The target is a DUF4267 domain-containing protein from the fungus Coniochaeta, or possibly one domain of it. The site is a largely hydrophobic helical surface, bordered by loops and polar side chains.

Target sequence: MPYLQPSTWRILGLSVGAGYAGFGVWMALFPRHAAKTIFGYEGPESTEAGKMVSLLHQLLGSRDLTLAATIFIFLYRRQEKAAGMVIVSGTTLCYADAIGIYVRRGFAPALQLFTGASIWAAVGFGLMSSTTERVIKVT

Starting minibinder, 84 residues: DELAKIAEEYMKLEAEADVVYDEMEDLSDEADEVEEAEASGEDPGVIDYRKGEIAKKLKVIMAKIDDLVERRKELDRRDAEARA

Predicted complex (target, then binder):
């Protein structure tokens, strides 16, 4: 019986999912630290604006955790094309984040995120193009 | 048998990846639970402890993923050499 080979892109997709989970945990559980570090918020936490920034980062974290869970479910169930579609679609969020980072922190940190998002998109397209999982036919 | 050994190592990596996928899904669920508990007003000391434990688990899992990625690259190299 011929042997099925694992997809190279499936393991790389795990790294992308971990990235979303990492941002999700950061923003959901440590929203004040994330707001300062990622987006350059320097305002006091006790103001209404600071409280709203924290709430919005918690909501953003829930978004990223949901994306991570979706990616992991598809990869766990060997649905590499579906995982790739989620990853490619999700890079629109990353590019929007890069614009926000540019406005708040300038060019260099925005370029870092843009570059990372582009690498993640490449992994997503690789997963969408994956043909490494085969059903072995005996004729 | 180098090709047979490479095939066995690919299977081992896939099995380890499946465990990591499951661990990450569970961690994401745990993070959501802690966020909900914080919003419900549970003891801040317990919440801070749980957040710290989640961060530790995440670092361990990310190190496992980095290891899997590096081991896969080496297997791909060995596979290419074995087929040359």
């Amino acid at each position: 019986m011929p042997y099925l080979q694992p997809s190279t892109w499936r393991i790389l997709g795990l790294s992308v999912g971990a990235g979303y989970a990492g941002f999700g945990v950061w923003m959901a559980l440590f929203p004040r630290h994330a707001a300062k570090t990622i987006f350059g918020y320097e305002g006091p936490e006790s103001t209404e604006a600071g409280k709203m920034v924290s709430l919005l980062h918690q909501l953003l974290g829930s978004r990223d955790l949901t994306l991570a869970a979706t990616i992991f479910i598809f990869l766990y169930r060997r649905q590499e094309k579906a995982a790739g579609m989620v990853i490619v679609s999700g890079t629109t969020l990353c590019y929007a984040d890069a614009i926000g980072i540019y406005v708040r922190r300038g060019f260099a940190p925005a370029l870092q995120l843009f570059t990372g998002a582009s690498i993640w998109a490449a992994v997503g397209f690789g997963l969408m193009s994956s043909t490494t999982e085969r059903v072995i036919k005996v004729t | 048998d180098e090709l047979a050994k490479i095939a066995e190592e690919y299977m081992k990596l896939e099995a380890e990846a499946d465990v990591v996928y499951d661990e990450m899904e569970d961690l994401s669920d745990e993070a959501d639970e802690v966020e909900e508990a914080e919003a419900s007003g549970e003891d801040p000391g317990v919440i801070d402890y749980r957040k710290g434990e989640i961060a530790k688990k995440l670092k361990v899992i990310m190190a496992k993923i980095d290891d899997l990625v590096e081991r896969r690259k080496e297997l791909d190299r060995r596979d290419a050499e074995a087929r040359a």

Every structure and binding outcome here is a computer prediction, not a measurement. Mutations are always in the binder, which meets the target with two helices.

## Step 1: Position 69

Problem: Val69, on the second helix, grazes the target's Ile11, Leu12 and Ser15. What is the predicted net effect of Val69Tyr on binding?

Solution: A net loss. The variant cannot be placed with confidence; perhaps the ring needs more room than valine leaves.

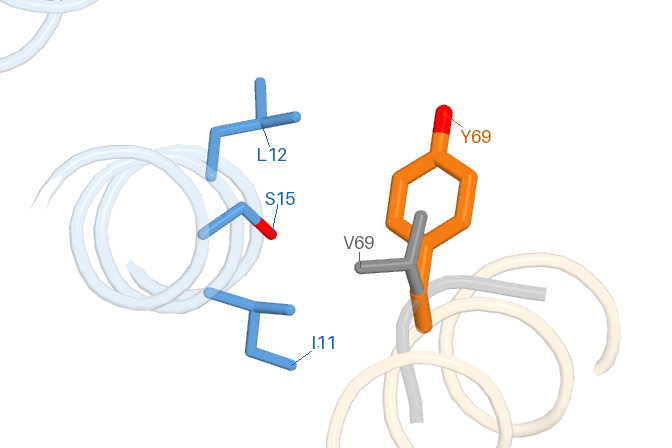
Val69Tyr beside target Ile11, Leu12 and Ser15, with the old side chain gray, the new one orange and target residues blue. Dashes in these pictures mark polar contacts in a single prediction; the text counts only contacts that most of the models share.

## Step 2: Positions 14, 21 and 54

Problem: Glu14 forms salt bridges with the target's Arg10 and Arg78. Tyr21 lies against target Arg10, Leu14, Phe72, Leu75 and Tyr76, and Ile54 against target Val25 and Leu29. Characterise the effect of Glu14Thr + Tyr21Arg + Ile54Val.

Solution: Unfavourable: modelled binding suffers, and no reliable pose emerges. An arginine near the target's Arg10 may be repelled, but the three mutations cannot be separated.

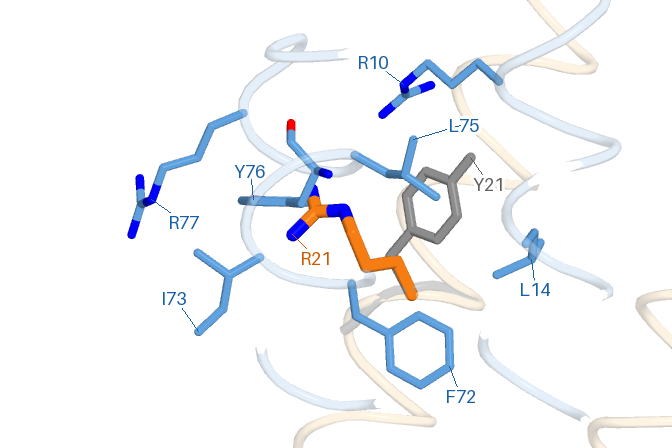
Tyr21Arg, overlaid on the earlier pose, near target Arg10, Leu14, Phe72 and Tyr76.

## Step 3: Positions 14, 68 and 72

Problem: Glu14 pairs with the target's arginines, Leu68 brushes its Ile11 and Leu14, and Arg72 hydrogen-bonds to its Thr8 and the backbone of Pro6 and Ser7. Could you tell me whether Glu14Asn + Leu68Val + Arg72Tyr improves affinity?

Solution: No, predicted affinity drops, and the pose is uncertain. Two charged contacts are altered together, so no single cause stands out.

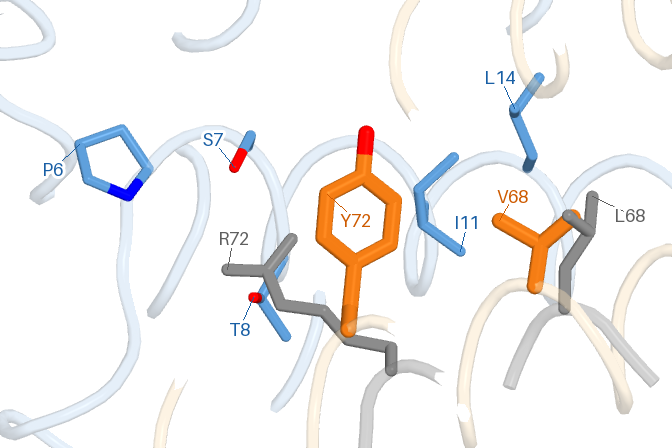
Arg72Tyr and Leu68Val near target Pro6, Ser7, Thr8, Ile11 and Leu14.

## Step 4: Position 39

Problem: Ala39, on the first helix, has no lasting contact with the target. In which direction does Ala39Leu push predicted binding?

Solution: Upward, and Leu39 joins the running best. It just reaches the target's Gln58, while the binder's distant Tyr10 gains contacts with target Tyr3 and Gln5. So light a touch explains little; the binder may settle differently as a whole.

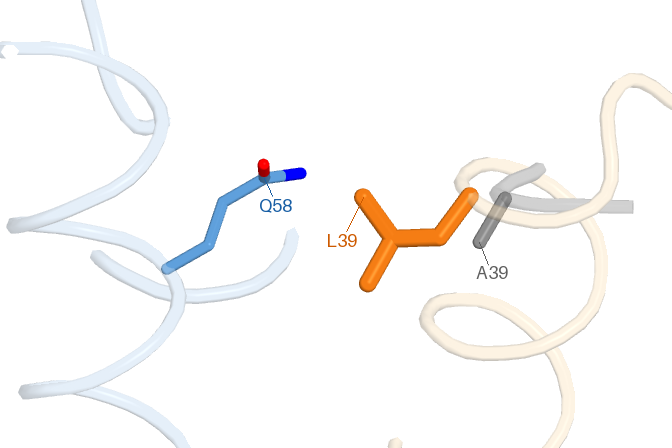
Ala39Leu beside target Gln58.

## Step 5: Position 14

Problem: Glu14 rests on the target's Pro6 and pairs with its Arg10 and Arg78. Is binding lower or higher after Glu14Lys?

Solution: Much lower in the prediction, with no trustworthy pose. Reversing the charge probably turns attraction to two arginines into repulsion.

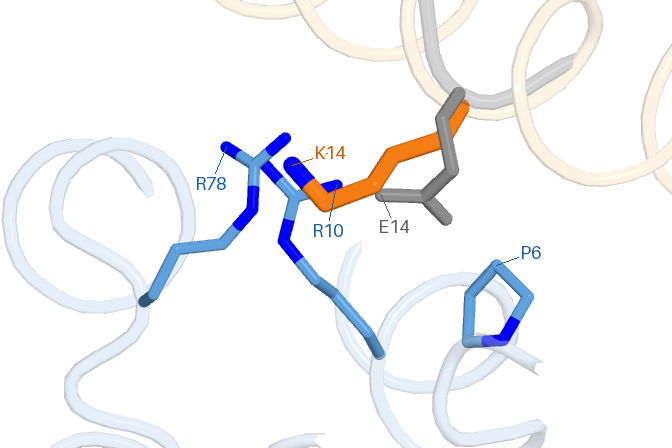
Glu14Lys, overlaid on the earlier pose, with target Pro6, Arg10 and Arg78.

## Step 6: Positions 10, 14 and 21

Problem: Tyr10 covers the target's Tyr3, Gln5 and Pro6, Glu14 faces its arginines, and Tyr21 hydrogen-bonds to its Arg10 backbone. What is the net effect of Tyr10His + Glu14Tyr + Tyr21Phe?

Solution: A large predicted loss, leaving the binder's position unresolved. The acid at 14 and two tyrosine hydroxyls disappear together, and any of them might matter.

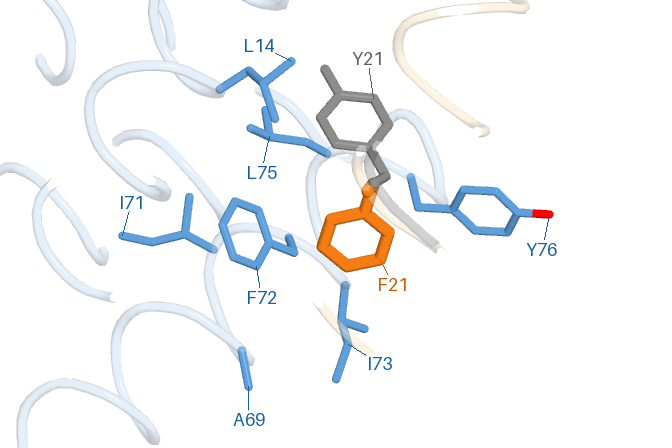
Tyr21Phe, overlaid on the earlier pose, near target Leu14, Phe72, Leu75 and Tyr76.

## Step 7: Position 38

Problem: Glu38 hydrogen-bonds to the target's Gln58. Characterise the effect of Glu38Asn.

Solution: Strongly unfavourable: computed binding falls sharply, and no dependable pose is found. Asparagine is shorter and uncharged, so glutamate's reach, its charge or both seem important.

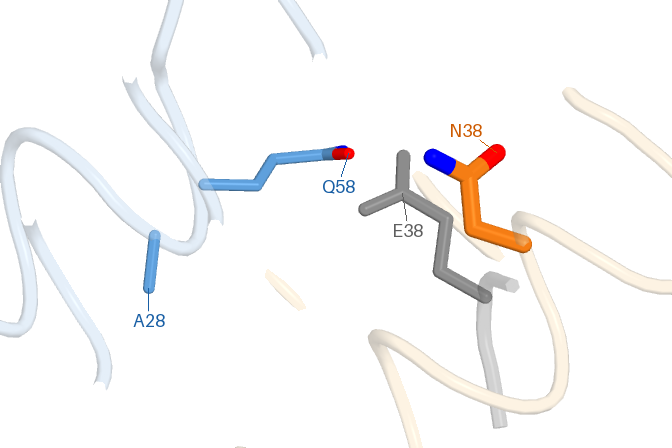
Glu38Asn near target Ala28 and Gln58.

## Step 8: Positions 21, 58 and 72

Problem: Tyr21 contacts the target's Arg10, Leu14, Leu75 and Tyr76. Leu58 touches target Val25, and Arg72 hydrogen-bonds along target Pro6 to Thr8. Does Tyr21Thr + Leu58Met + Arg72Tyr improve affinity?

Solution: Yes, predicted affinity improves, and all three are kept. Thr21 meets target Leu14 and Phe72, Met58 spreads across target Ala21, Gly22 and Val25, and Tyr72 lies on target Ser7, Thr8 and Ile11. The binder's Ala7 and Tyr10 lose some contacts.

Flexible methionine plausibly fills the space over small target residues, though the credit is shared. Arg72Tyr also appears in step 3, a reminder that a group's result is no verdict on each member.

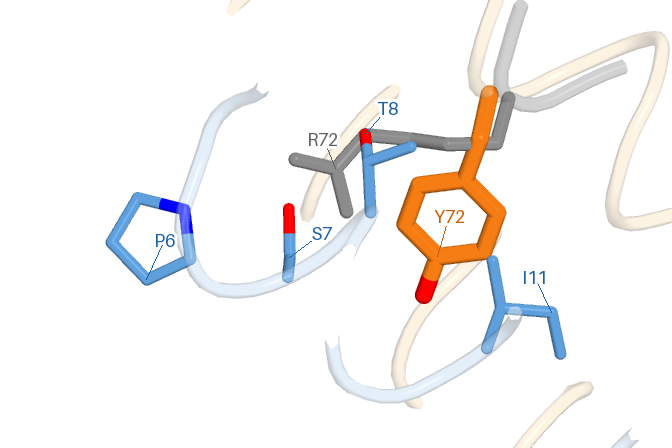
Arg72Tyr against target Pro6, Ser7, Thr8 and Ile11.

## Step 9: Positions 35, 39 and 76

Problem: Glu35 touches the target's Ala28 and Gln58 and hydrogen-bonds to its Ser62. Leu39 skims target Gln58, and Asp76 meets target Gln5 and Thr8. In which direction does Glu35Leu + Leu39Ala + Asp76Asn push binding?

Solution: Steeply downward, by prediction. Asn76 keeps a hydrogen bond to target Thr8, but Leu35 retains only target Ala28 and Ala39 loses touch. The binder's Glu38 also loses its bond to Gln58, and Met62 its contact with target Ala18. Loosening the hold around Gln58 would fit steps 4 and 7.

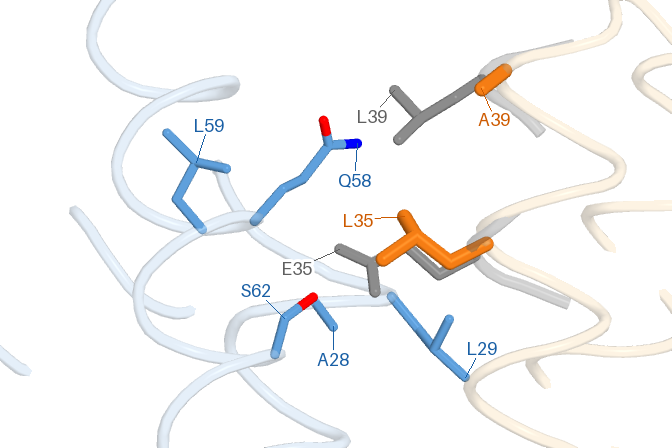
Glu35Leu and Leu39Ala near target Ala28, Gln58 and Ser62.

## Step 10: Position 35

Problem: Glu35 again starts among the target's Ala28, Gln58 and Ser62. Is binding lower or higher after Glu35Arg?

Solution: Lower, as modelled. Arg35 only brushes those residues and target Leu29, with no hydrogen bond to Ser62. A long, positive side chain seems a poor fit here.

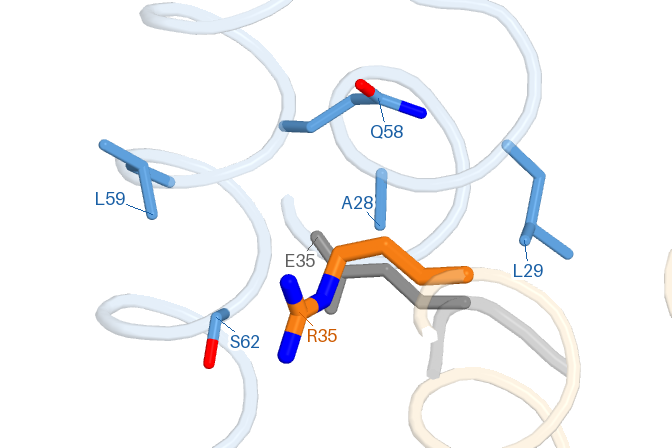
Glu35Arg near target Ala28, Leu29, Gln58 and Ser62.

## Step 11: Positions 25, 38 and 69

Problem: Glu25 touches the target's Ala69, Glu38 bonds to its Gln58, and Val69 sits on its Ile11 and Leu12. What is the net effect of Glu25Asp + Glu38Arg + Val69Arg?

Solution: A large computed loss, without a credible pose. Positions 38 and 69 have each suffered from a lone replacement, and a charge against hydrophobic residues probably adds to the cost.

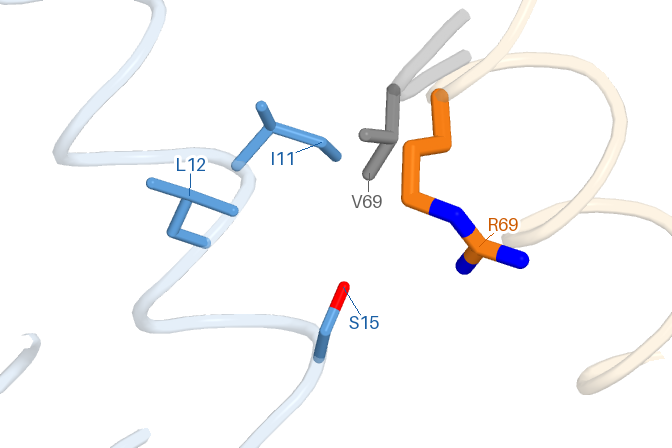
Val69Arg beside target Ile11, Leu12 and Ser15.

## Step 12: Position 14

Problem: In the running best, Glu14 now forms a salt bridge with the target's Arg10 only. Characterise the effect of Glu14Ser.

Solution: Favourable: predicted binding improves, and Ser14 is carried forward. It hydrogen-bonds to both target Arg10 and Arg78. These arginines apparently accept a small neutral partner, so the trouble with lysine is probably more than the loss of an acid.

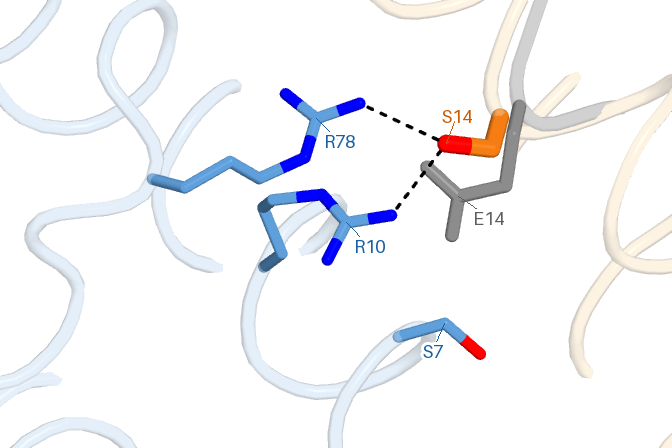
Glu14Ser with target Ser7, Arg10 and Arg78.

## Step 13: Positions 18, 25 and 62

Problem: Asp18 pairs with the target's Arg78, Glu25 grazes its Phe72 and Ile73, and Met62 covers its Ala18. Does Asp18Ile + Glu25Asp + Met62Leu improve affinity?

Solution: No, expected affinity drops heavily, and placement is unreliable. With serine at 14, removing Asp18 leaves neither position acidic. That is a plausible cause, though not an isolated one.

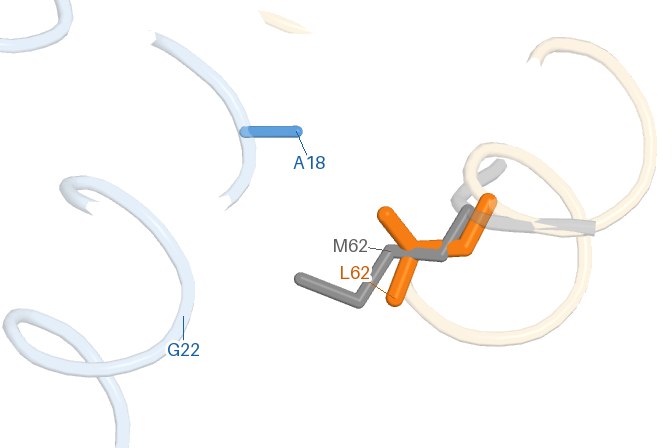
Met62Leu, overlaid on the earlier pose, near target Ala18 and Gly22.

## Step 14: Positions 18, 22 and 51

Problem: Asp18 pairs with the target's Arg78, and Asp22 skims its Tyr76. Lys51 lies over target Leu29 and Phe30, hydrogen-bonding to the Leu29 backbone. In which direction does Asp18Glu + Asp22Tyr + Lys51Glu push binding?

Solution: Far downward in the prediction, with no settled pose. Glutamate cannot donate lysine's hydrogen bond to a backbone carbonyl, although the other two mutations may contribute.

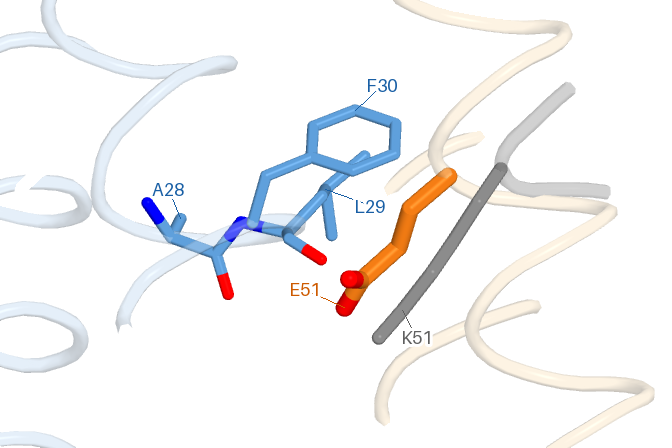
Lys51Glu, overlaid on the earlier pose, near target Ala28, Leu29 and Phe30.

## Step 15: Position 31

Problem: Ala31 lightly touches the target's Val25, Leu29 and Leu65. Is binding lower or higher after Ala31Thr?

Solution: Predicted binding is lower. Thr31 presses more firmly on all three, but the binder's Thr21 loses target Leu14 and its Ile54 loses target Val25. The branched side chain may prop the surfaces apart, buying local contact at the expense of the wider fit.

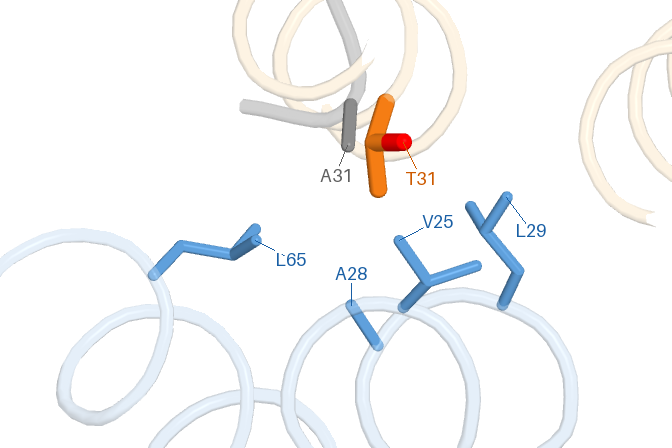
Ala31Thr among target Val25, Leu29 and Leu65.

## Step 16: Positions 14, 25 and 35

Problem: Ser14 bonds to the target's two arginines, Glu25 brushes its Phe72 and Ile73, and Glu35 rests on its Ala28 and Gln58. What is the net effect of Ser14Glu + Glu25Tyr + Glu35Ser?

Solution: A predicted net gain, and all three enter the running best. Glu14 forms both salt bridges, Tyr25 covers target Ala69, Phe72 and Ile73, and Ser35 makes only light contacts. The binder's Asp32 gains a hydrogen bond to target Ser62 and Leu39 settles onto target Gln58, while its Tyr72 and Asp79 each lose a contact.

A ring should suit that hydrophobic patch better than an acid, but none of the three is tested alone.

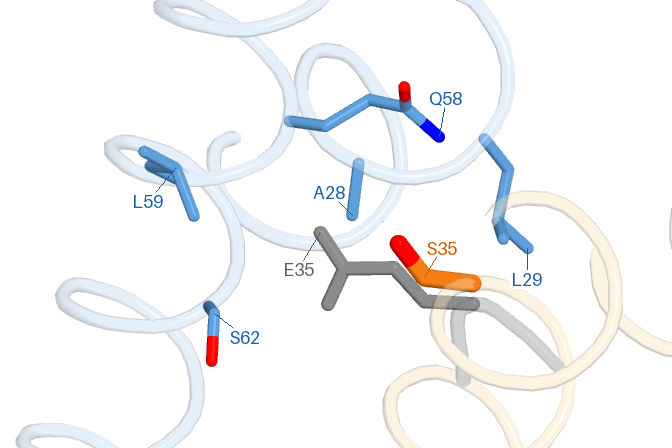
Glu35Ser near target Ala28, Leu29, Gln58 and Ser62.

## Step 17: Position 76

Problem: Asp76 touches the target's Gln5 and hydrogen-bonds to its Thr8. Characterise the effect of Asp76Lys.

Solution: Favourable: computed binding improves, and Lys76 is kept. It leans on Thr8 without the hydrogen bond. The binder's Ile6 gains target Pro6 and its Tyr10 gains target Leu4 and Pro6, while its Tyr72 leaves target Ser7. The benefit may come from a better seating of the target's N-terminal loop.

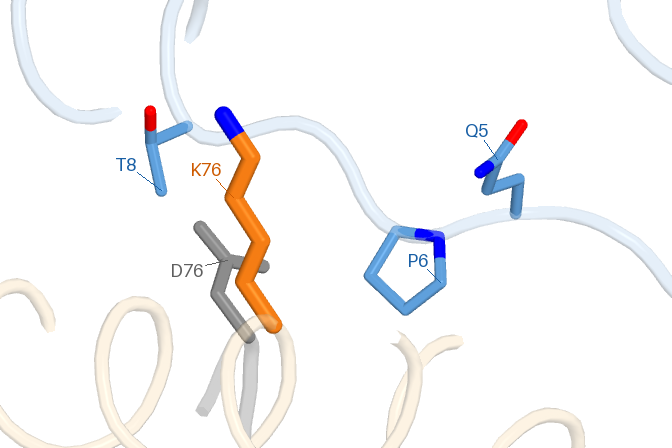
Asp76Lys near target Gln5, Pro6 and Thr8.

## Step 18: Position 65

Problem: Ile65 lies against the target's Leu14 and Ser15. Does Ile65Met improve affinity?

Solution: No, predicted affinity drops. Met65 keeps both partners, but the binder's Ile6, Tyr10 and Met24 lose target Pro6, Leu4 and Ala21, respectively. The stiffer isoleucine may hold the helices in better register.

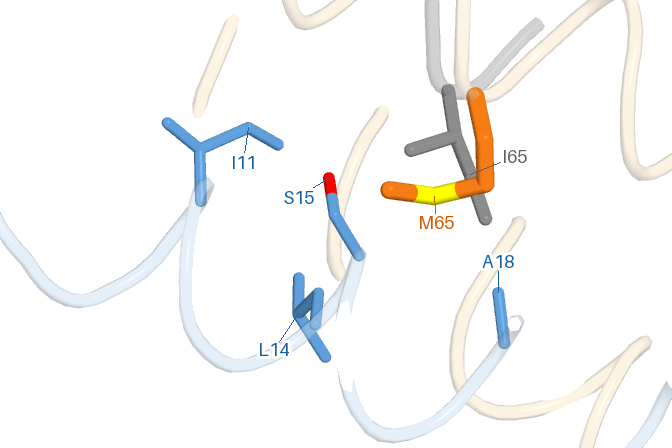
Ile65Met near target Ile11, Leu14, Ser15 and Ala18.

## What the target wants

The best design is that of step 17, carrying Tyr21Thr + Glu25Tyr + Glu35Ser + Ala39Leu + Leu58Met + Arg72Tyr + Asp76Lys. It has a confidently modelled interface and is predicted to bind far better than the start.

Final sequence: DELAKIAEEYMKLEAEADVVTDEMYDLSDEADEVSEAELSGEDPGVIDYRKGEIAKKMKVIMAKIDDLVERYKELKRRDAEARA

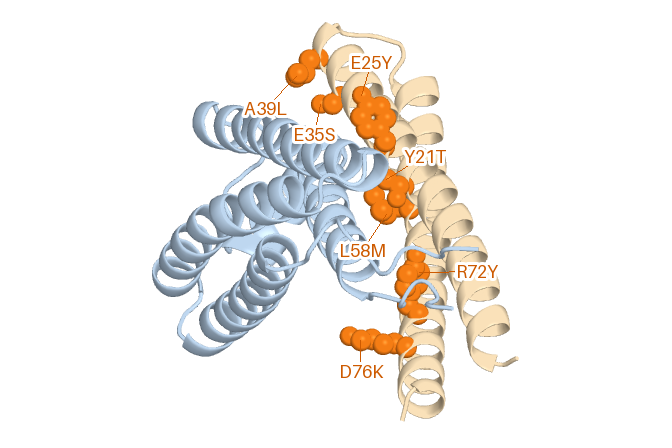
The final complex, with the target pale blue, the binder pale orange and side chains that differ from the start as orange spheres.

The predictions favour a hydrophobic centre with polar anchors at its edges. In the centre, the binder's Thr21, Met24 and Tyr25 gather around target Phe72, while its Ile54, Met58, Met62 and Ile65 run along the target helix from Leu29 to Leu14. Its Val69 and Tyr72 cover target Ile11, and Lys76 suits the neighbouring Thr8. Thr21, Tyr25, Ser35, Met58 and Tyr72 are supported only as members of groups.

At one edge, the target's Arg10 and Arg78 are best met by Asp18 with glutamate or serine at 14. At the other, Glu38, Leu39 and Ser35 surround target Gln58, Asp32 bonds to target Ser62, and Lys51 holds the backbone of target Leu29.

The predictions argue against lysine at 14, arginine at 35, asparagine in place of Glu38, extra bulk at 31 or 69, and methionine at 65. They also favour judging each mutation across the whole interface, since contacts often shift far from the altered residue.